# Tuning an antibody Fv against a cupin domain

The target was a cupin type-2 domain-containing protein from Alphaproteobacteria. All structures and binding effects described here were computed, and none was measured.

Target sequence: MRKILASVLLLTAASFATGAHALDSSGTPVVVTPLASRTTTASGQPITLPRKNVQVLVSTYDIAPGATLPVHRHPFPRYAYVQAGTLKVTNVETGNSNTYKTGDFIIEMIGQWHQATNIGDGPVKLLVIDQVEEGAKNTELRQ

Starting antibody Fv: VH: QITLKESGPTLVKPTQTLTLTCTFSGFSLSTKAVGVSWIRQPPGKALEWLASIYSEDNKEYNPSLKSRLTVTKDTSKNQVVLTMTNMDPVDTATYYCARLVGNYFDYWGQGTLVTVSS VL: DIQMTQSPSSLSTSVGDRVTITCRASQDILIFLAWYQQKPGKAPKLLIYDASTLQSGVASRFSGSGSGTDFTFTISSLQPEDVATYFCQQALRYPLTFGQGTKLEIK

In silico complex, binder last:
Amino acid sequence: MRKILASVLLLTAASFATGAHALDSSGTPVVVTPLASRTTTASGQPITLPRKNVQVLVSTYDIAPGATLPVHRHPFPRYAYVQAGTLKVTNVETGNSNTYKTGDFIIEMIGQWHQATNIGDGPVKLLVIDQVEEGAKNTELRQ
Amino acid sequence: QITLKESGPTLVKPTQTLTLTCTFSGFSLSTKAVGVSWIRQPPGKALEWLASIYSEDNKEYNPSLKSRLTVTKDTSKNQVVLTMTNMDPVDTATYYCARLVGNYFDYWGQGTLVTVSS
Amino acid sequence: DIQMTQSPSSLSTSVGDRVTITCRASQDILIFLAWYQQKPGKAPKLLIYDASTLQSGVASRFSGSGSGTDFTFTISSLQPEDVATYFCQQALRYPLTFGQGTKLEIK
């Protein structure tokens, strides 16, 4: 209940802060809309970055309607932007869930087993960003 | 029984527009989480996905061909239509429609060979 | 785009032999991989999805394994009716892409 109210309040604050102006001859202002400012993951952990030899992997996911990803975890940080659709992410260790919709930014839990389900009627499209140590795999499936 | 069948011209001249119709039975695009896709296969070559359309009218196009492709549906007729503009001899292929579930193609039509030549 | 590379491109073996075909994805696709059989002059047929799940009505001699980037398709005991070209396909994201195929023949 309280989490829903916090999301609405953040959107309201971002709307009032968007008065920035561009200087180009087209008259198009630069508008900045904050999406997230966090120090913790979706499950409340501190965000722990790779120590050296950082590699950034960027990919996209298209999750079919009604599909559920297998239970998995990420040993390194993962961020995701929901470009389209509605995704429910469940921490299988605690049973807690978060629902993300178009425009939401996900700071994924690190090292914890979780599962994601497309609960919408159309595809979920994600932009996925991994920060890993060079050559490391960032998705481990539970067997 | 789920079936799909492709229909349309088998010979097209360069620069012409190809229109193919997929008529299917045993399922409906009013059902959530179901779609129809078009896939082609040039003679002796790999399969190439062209377009998908879902029950919610969401559409996906192969980005290398997107400017040339349009996919539409008529749910009441159990039909999906592919339009491909500016045909070229390299587009000679067998064109399939297939049912799309979970980003997989679980049932396919028999295919129709489309030859593009003068 | 995610490229799918199959090995070998062709193979010829005897009835009763174990057949193994591999598929490598250019990026991590988790388990989102299918295998299709295409007999000469026919449309493809889905055999396996989600790397290892057998499609309904498909013979139990067919199996799949793997995750991430490396996947294996196996026919435990080759039958004469298994002469076909086999394709893998990734299902993680659009554009959906196929391997180039492996042509399987009987000696």

Residues are numbered sequentially along each chain, not by an antibody scheme.

The starting design sat across the target's strands and neighboring loops. Light-chain CDR-L3 ran along target Thr60, Tyr61 and Asp62, while CDR-L1 rested on target Leu69, Pro70 and Thr139. The heavy chain covered target Pro65 and Pro123 and reached the backbone of target Asp62 through CDR-H3. Salt bridges joined heavy-chain Lys32 to target Asp121 and heavy-chain Glu60 to target Lys125.

## Trial 1: Light-chain Leu92 to Glu

In CDR-L3, Leu92 lay against target Tyr61 and shared a backbone-to-backbone hydrogen bond with target Asp62. With Glu there, predicted binding was greatly reduced, and the start remained the running best. No reliable pose emerged, but a carboxylate is probably a poor replacement for a hydrocarbon beside an aromatic ring.

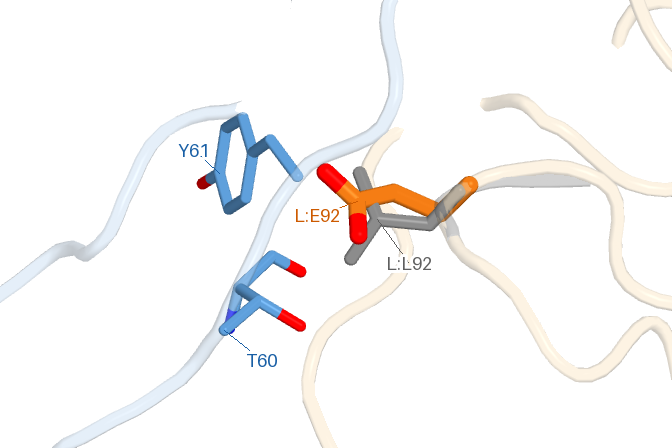
Light-chain Leu92 (gray) to Glu (orange), overlaid on the earlier pose, with target Thr60 and Tyr61 (blue). These views use one predicted model apiece and draw its polar contacts as dashes; the discussion ignores those that don't recur across predictions.

## Trial 2: Heavy-chain Asn103 to Leu

Asn103, in CDR-H3, hydrogen-bonded to the backbone of target Asp62. The Leu variant scored far below the running best and could not be placed with confidence. Leucine is about the size of asparagine but lacks its amide, which suggests that the hydrogen bond mattered.

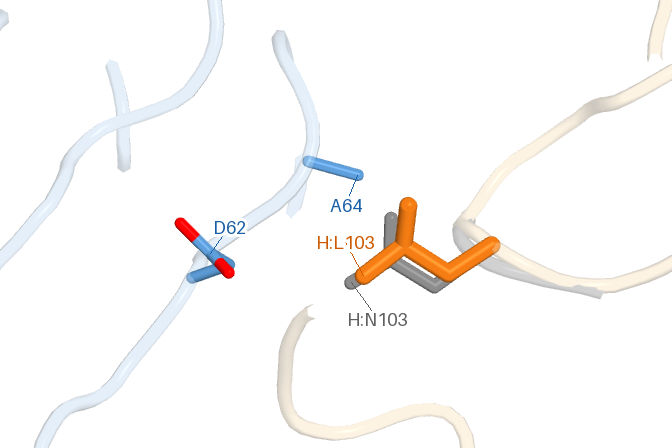
Heavy-chain Asn103 to Leu, with target Asp62 and Ala64.

## Trial 3: Heavy-chain Asn103 to Lys

The same partner of the target's Asp62 backbone next became Lys. This substitution was predicted to be strongly deleterious, and the pose was uncertain. Lysine can donate hydrogen bonds, but its long, charged side chain probably could not reproduce the geometry of a short amide.

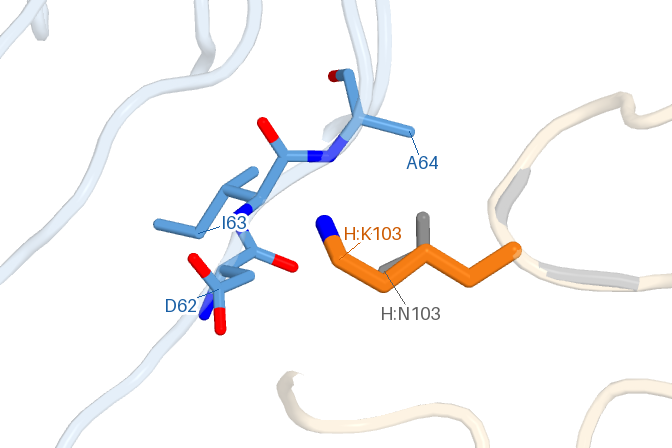
Heavy-chain Asn103 to Lys, overlaid on the earlier pose, with target Asp62, Ile63 and Ala64.

## Trial 4: Light-chain Arg93 to Ala

Arg93 of CDR-L3 stretched across target Thr60, Tyr61 and Asp62. Shortening it to Ala improved predicted binding, and the variant became the running best. Ala93 only grazed those residues, so its contacts did not explain the gain. Perhaps a small side chain let the surrounding loops settle more comfortably.

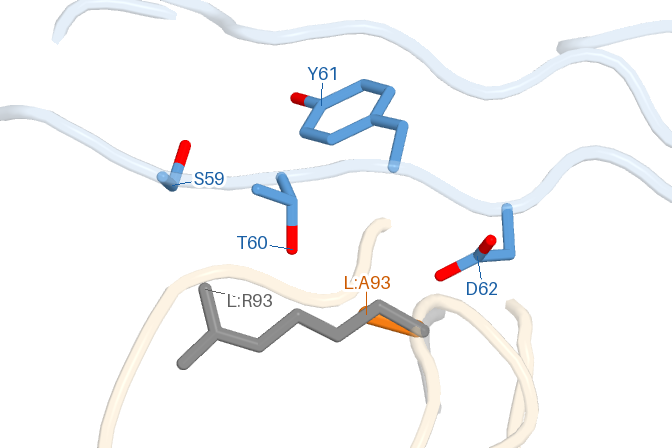
Light-chain Arg93 to Ala, with target Ser59 through Asp62.

## Trial 5: Heavy-chain Gly102 to Val and light-chain Leu30 to Tyr

Heavy-chain Gly102, in CDR-H3, brushed target Ala64, and light-chain Leu30, in CDR-L1, leaned on target Thr139. The double variant was expected to be a much weaker binder than the running best. It had no dependable pose. Both substitutions added bulk and Val also restricts the backbone, so either could have been responsible.

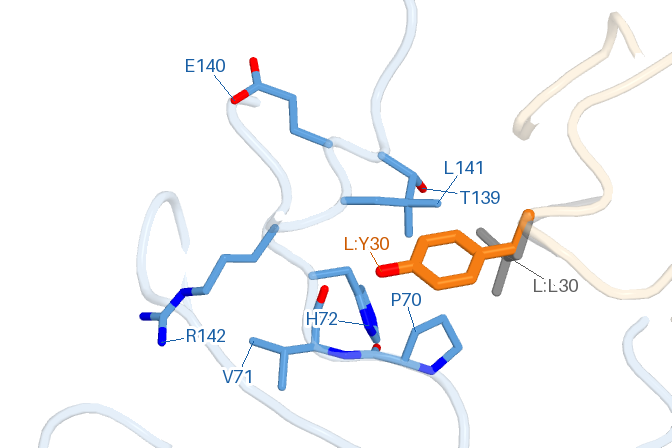
Light-chain Leu30 to Tyr, overlaid on the earlier pose, with target residues including Pro70, Thr139 and Leu141.

## Trial 6: Light-chain Leu30 to Ile and Tyr94 to Phe

Leu30 still rested on target Thr139, while Tyr94 of CDR-L3 lay against target Asp62 and hydrogen-bonded to it through its own backbone. Together, the substitutions scored above the running best, and both were carried forward.

Ile30 now met target Tyr61, Leu69 and Pro70, a largely nonpolar patch suited to a branched hydrocarbon. Phe94 kept the old interactions and also reached target Pro123, while heavy-chain Glu56 lost its contact with target Asp121. Better hydrophobic packing is a plausible reason, though neither substitution was tested alone.

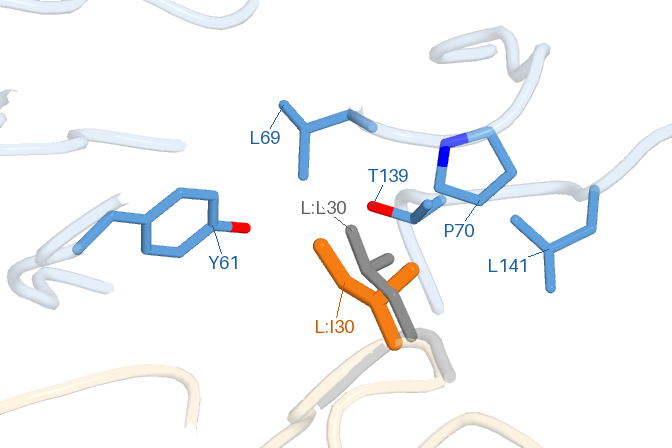
Light-chain Leu30 to Ile, with target Tyr61, Leu69, Pro70, Thr139 and Leu141.

## Trial 7: Heavy-chain Asn103 to Gly

By now Asn103 touched target Ala64 as well as bonding to the backbone of target Asp62. Predicted binding was sharply reduced with Gly, and no convincing pose was found. Glycine adds no bulk, so the likelier cause was the missing amide, perhaps compounded by a floppier loop.

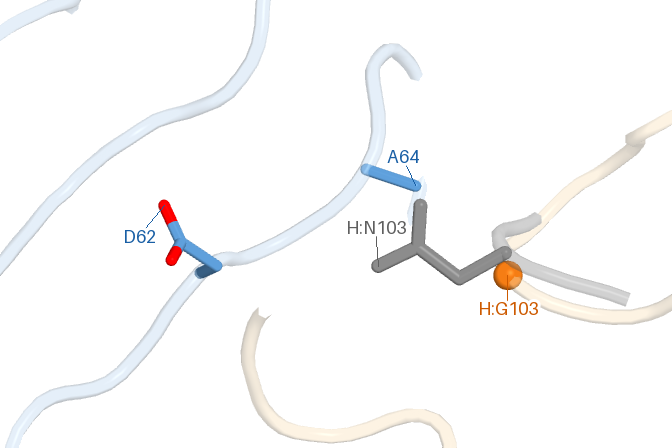
Heavy-chain Asn103 to Gly, with target Asp62 and Ala64.

## Trial 8: Light-chain Ala93 to Arg

Ala93, in faint contact with target Thr60 and Asp62, was changed back to Arg. The variant scored below the running best, so Ala stayed. Arg93 again covered target Thr60 through Asp62 and even hydrogen-bonded to Thr60. However, heavy-chain Asn103 lost its packing against target Ala64, as did light-chain Ile30 against target Pro70. The long side chain seems to have gained its contacts at the expense of the wider fit.

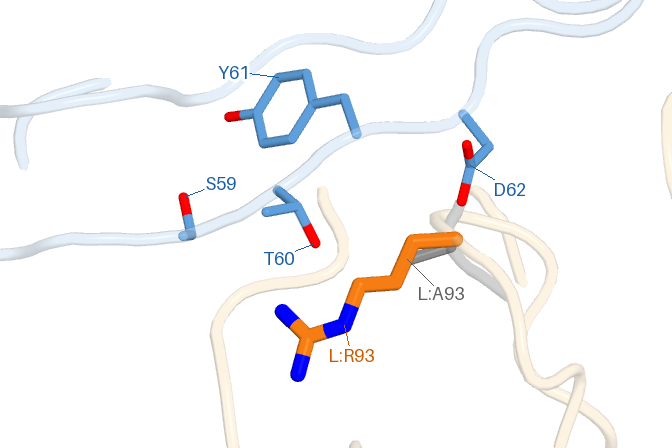
Light-chain Ala93 to Arg, with target Ser59 through Asp62.

## Trial 9: Heavy-chain Tyr54 to Trp

In CDR-H2, Tyr54 sat against target Pro65 and Pro123. Trp was predicted to be beneficial and joined the running best. It retained both prolines and added target Ala64, which heavy-chain Asn103 gave up. Proline rings pair well with aromatic faces, and the broader indole probably covered this surface more fully.

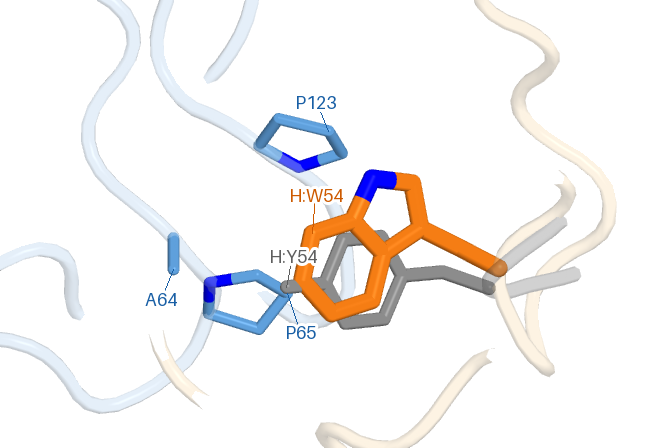
Heavy-chain Tyr54 to Trp, with target Ala64, Pro65 and Pro123.

## Trial 10: Light-chain Ile31 to Trp

Ile31 of CDR-L1 contacted target Pro70. The Trp variant was expected to be a far weaker binder than the running best. Trp31 kept that contact and also reached target Leu141, so the contacts did not account for the drop. The large ring may have been awkward to accommodate.

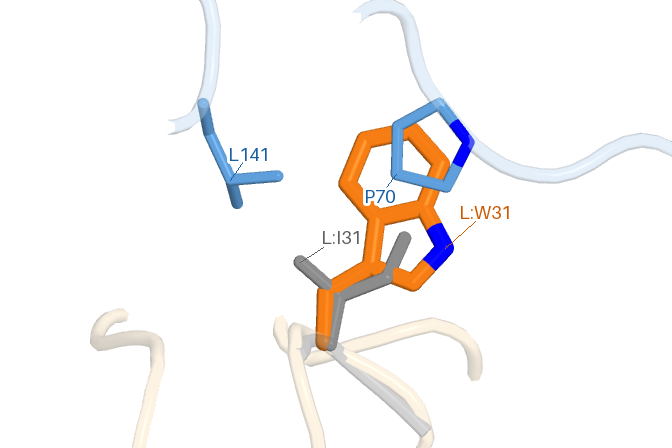
Light-chain Ile31 to Trp, with target Pro70 and Leu141.

## Trial 11: Heavy-chain Glu56 to Asn

Glu56, in CDR-H2, now lay against target Gly122. With Asn, predicted binding was essentially unchanged, and Glu was retained. Asn56 touched target Asp121 instead, apparently an even trade along the same loop, which suggests that the charge here mattered little.

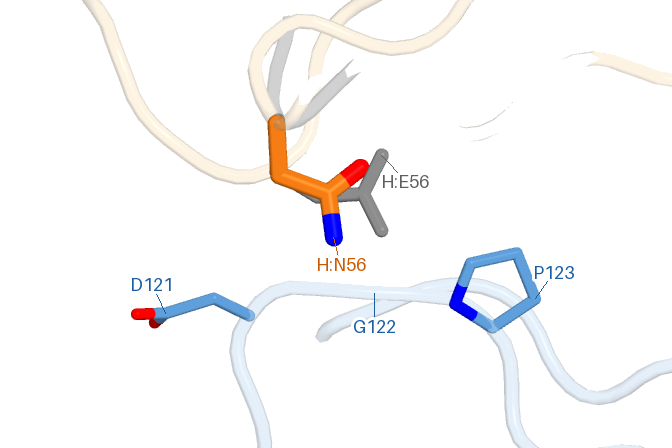
Heavy-chain Glu56 to Asn, with target Asp121, Gly122 and Pro123.

## Trial 12: Heavy-chain Glu60 to Asn and light-chain Phe32 to Thr

Heavy-chain Glu60 of CDR-H2 formed a salt bridge with target Lys125 but sat near the like charge of target Asp62. Light-chain Phe32 of CDR-L1 covered target Leu69. The pair scored far below the running best and gave no trustworthy pose. Any relief from repulsion was presumably outweighed by losing the salt bridge, the aromatic packing or both.

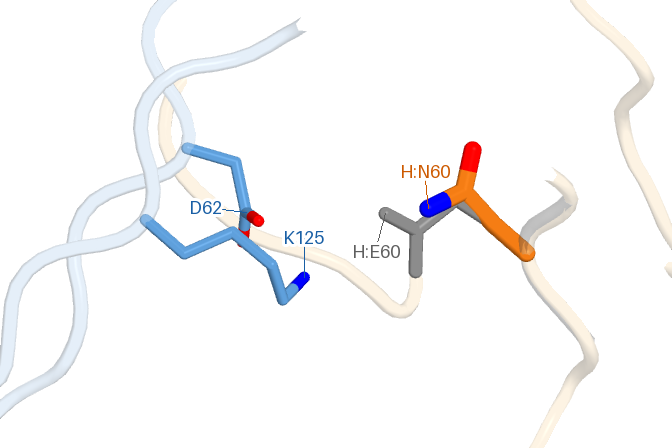
Heavy-chain Glu60 to Asn, overlaid on the earlier pose, with target Asp62 and Lys125.

## Trial 13: Light-chain Leu92 to Tyr

Leu92 still adjoined target Tyr61, its backbone paired with that of target Asp62. Tyr was predicted to be highly deleterious, leaving the binding mode unclear. A larger, rigid ring may not have fitted where the two backbones came so close.

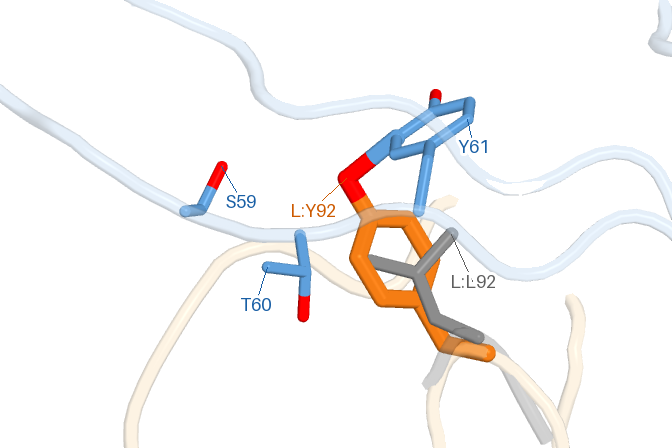
Light-chain Leu92 to Tyr, with target Ser59, Thr60 and Tyr61.

## Trial 14: Heavy-chain Trp54 to Ile and Asn103 to Ile

Trp54 spanned target Ala64, Pro65 and Pro123, and Asn103 held its hydrogen bond to the target's Asp62 backbone. Placing Ile at both sites greatly reduced predicted binding, and the complex could not be modelled reliably. Losing the amide may have sufficed, given the earlier trials, so the cost of removing the indole remained unknown.

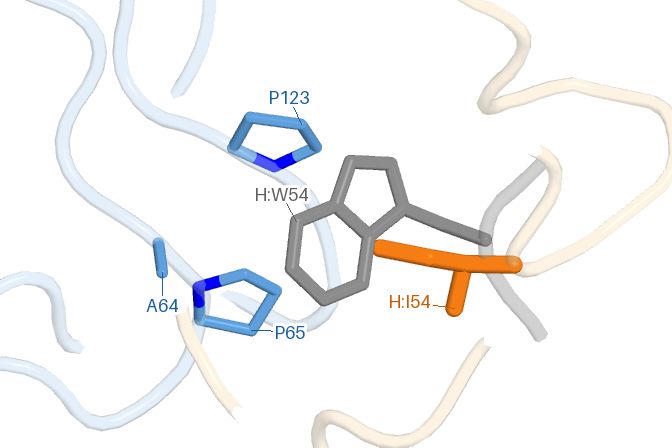
Heavy-chain Trp54 to Ile, overlaid on the earlier pose, with target Ala64, Pro65 and Pro123.

## Trial 15: Light-chain Asp28 to Thr

Asp28 of CDR-L1 made glancing contact with target Thr139. The Thr variant scored far below the running best, with an uncertain pose. So slight a contact did not explain this, though Asp28 may have helped shape its own loop.

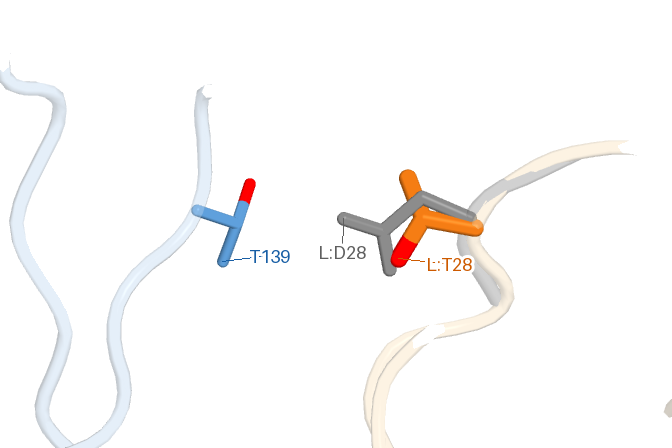
Light-chain Asp28 to Thr, overlaid on the earlier pose, with target Thr139.

## Trial 16: Light-chain Leu92 to Lys

Lys replaced the Leu92 that nestled against target Tyr61 and bonded to the target's Asp62 backbone. The result was expected to be a much weaker binder than the running best, and it had no credible pose. Taken with Glu and Tyr, this suggests that the site preferred a medium-sized, nonpolar side chain.

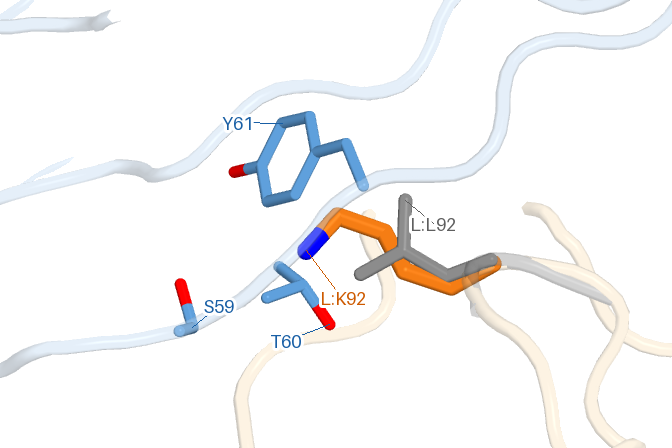
Light-chain Leu92 to Lys, overlaid on the earlier pose, with target Ser59, Thr60 and Tyr61.

## The final design

The overall best came from trial 9 and combined light-chain Leu30 to Ile, Arg93 to Ala and Tyr94 to Phe with heavy-chain Tyr54 to Trp. It was expected to be a much stronger binder than the start, and its interface was modelled with confidence.

Final sequence: VH: QITLKESGPTLVKPTQTLTLTCTFSGFSLSTKAVGVSWIRQPPGKALEWLASIWSEDNKEYNPSLKSRLTVTKDTSKNQVVLTMTNMDPVDTATYYCARLVGNYFDYWGQGTLVTVSS VL: DIQMTQSPSSLSTSVGDRVTITCRASQDIIIFLAWYQQKPGKAPKLLIYDASTLQSGVASRFSGSGSGTDFTFTISSLQPEDVATYFCQQALAFPLTFGQGTKLEIK

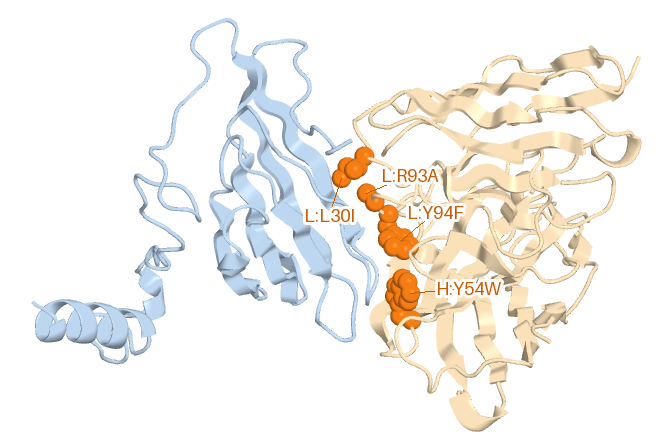
The whole final complex, with the target pale blue, the binder pale orange and side chains that differ from the start as orange spheres.

## What this target wants from a binder

The predictions favored an interface anchored on target Tyr61 and Asp62, with a medium-sized hydrocarbon at light-chain Leu92 and a short amide at heavy-chain Asn103. Every replacement tried at either site scored far lower. Nearby, small Ala was preferred to Arg at light-chain position 93, despite touching less of the target.

Around that anchor, the predictions favored nonpolar cover for the target's prolines. Heavy-chain Trp54 offered a broad aromatic face to target Pro65 and Pro123. Light-chain Ile30, beside target Tyr61, Pro70 and Leu141 in the final model, was favored jointly with light-chain Phe94. The salt bridges from heavy-chain Lys32 and Glu60 persisted but were never tested in isolation, while heavy-chain position 56 accepted Glu or Asn.

The predictions argued against Trp at light-chain position 31 and Thr at light-chain position 28. They also disfavored enlarging heavy-chain Gly102 and light-chain position 30 together, or giving up both heavy-chain Glu60 and light-chain Phe32.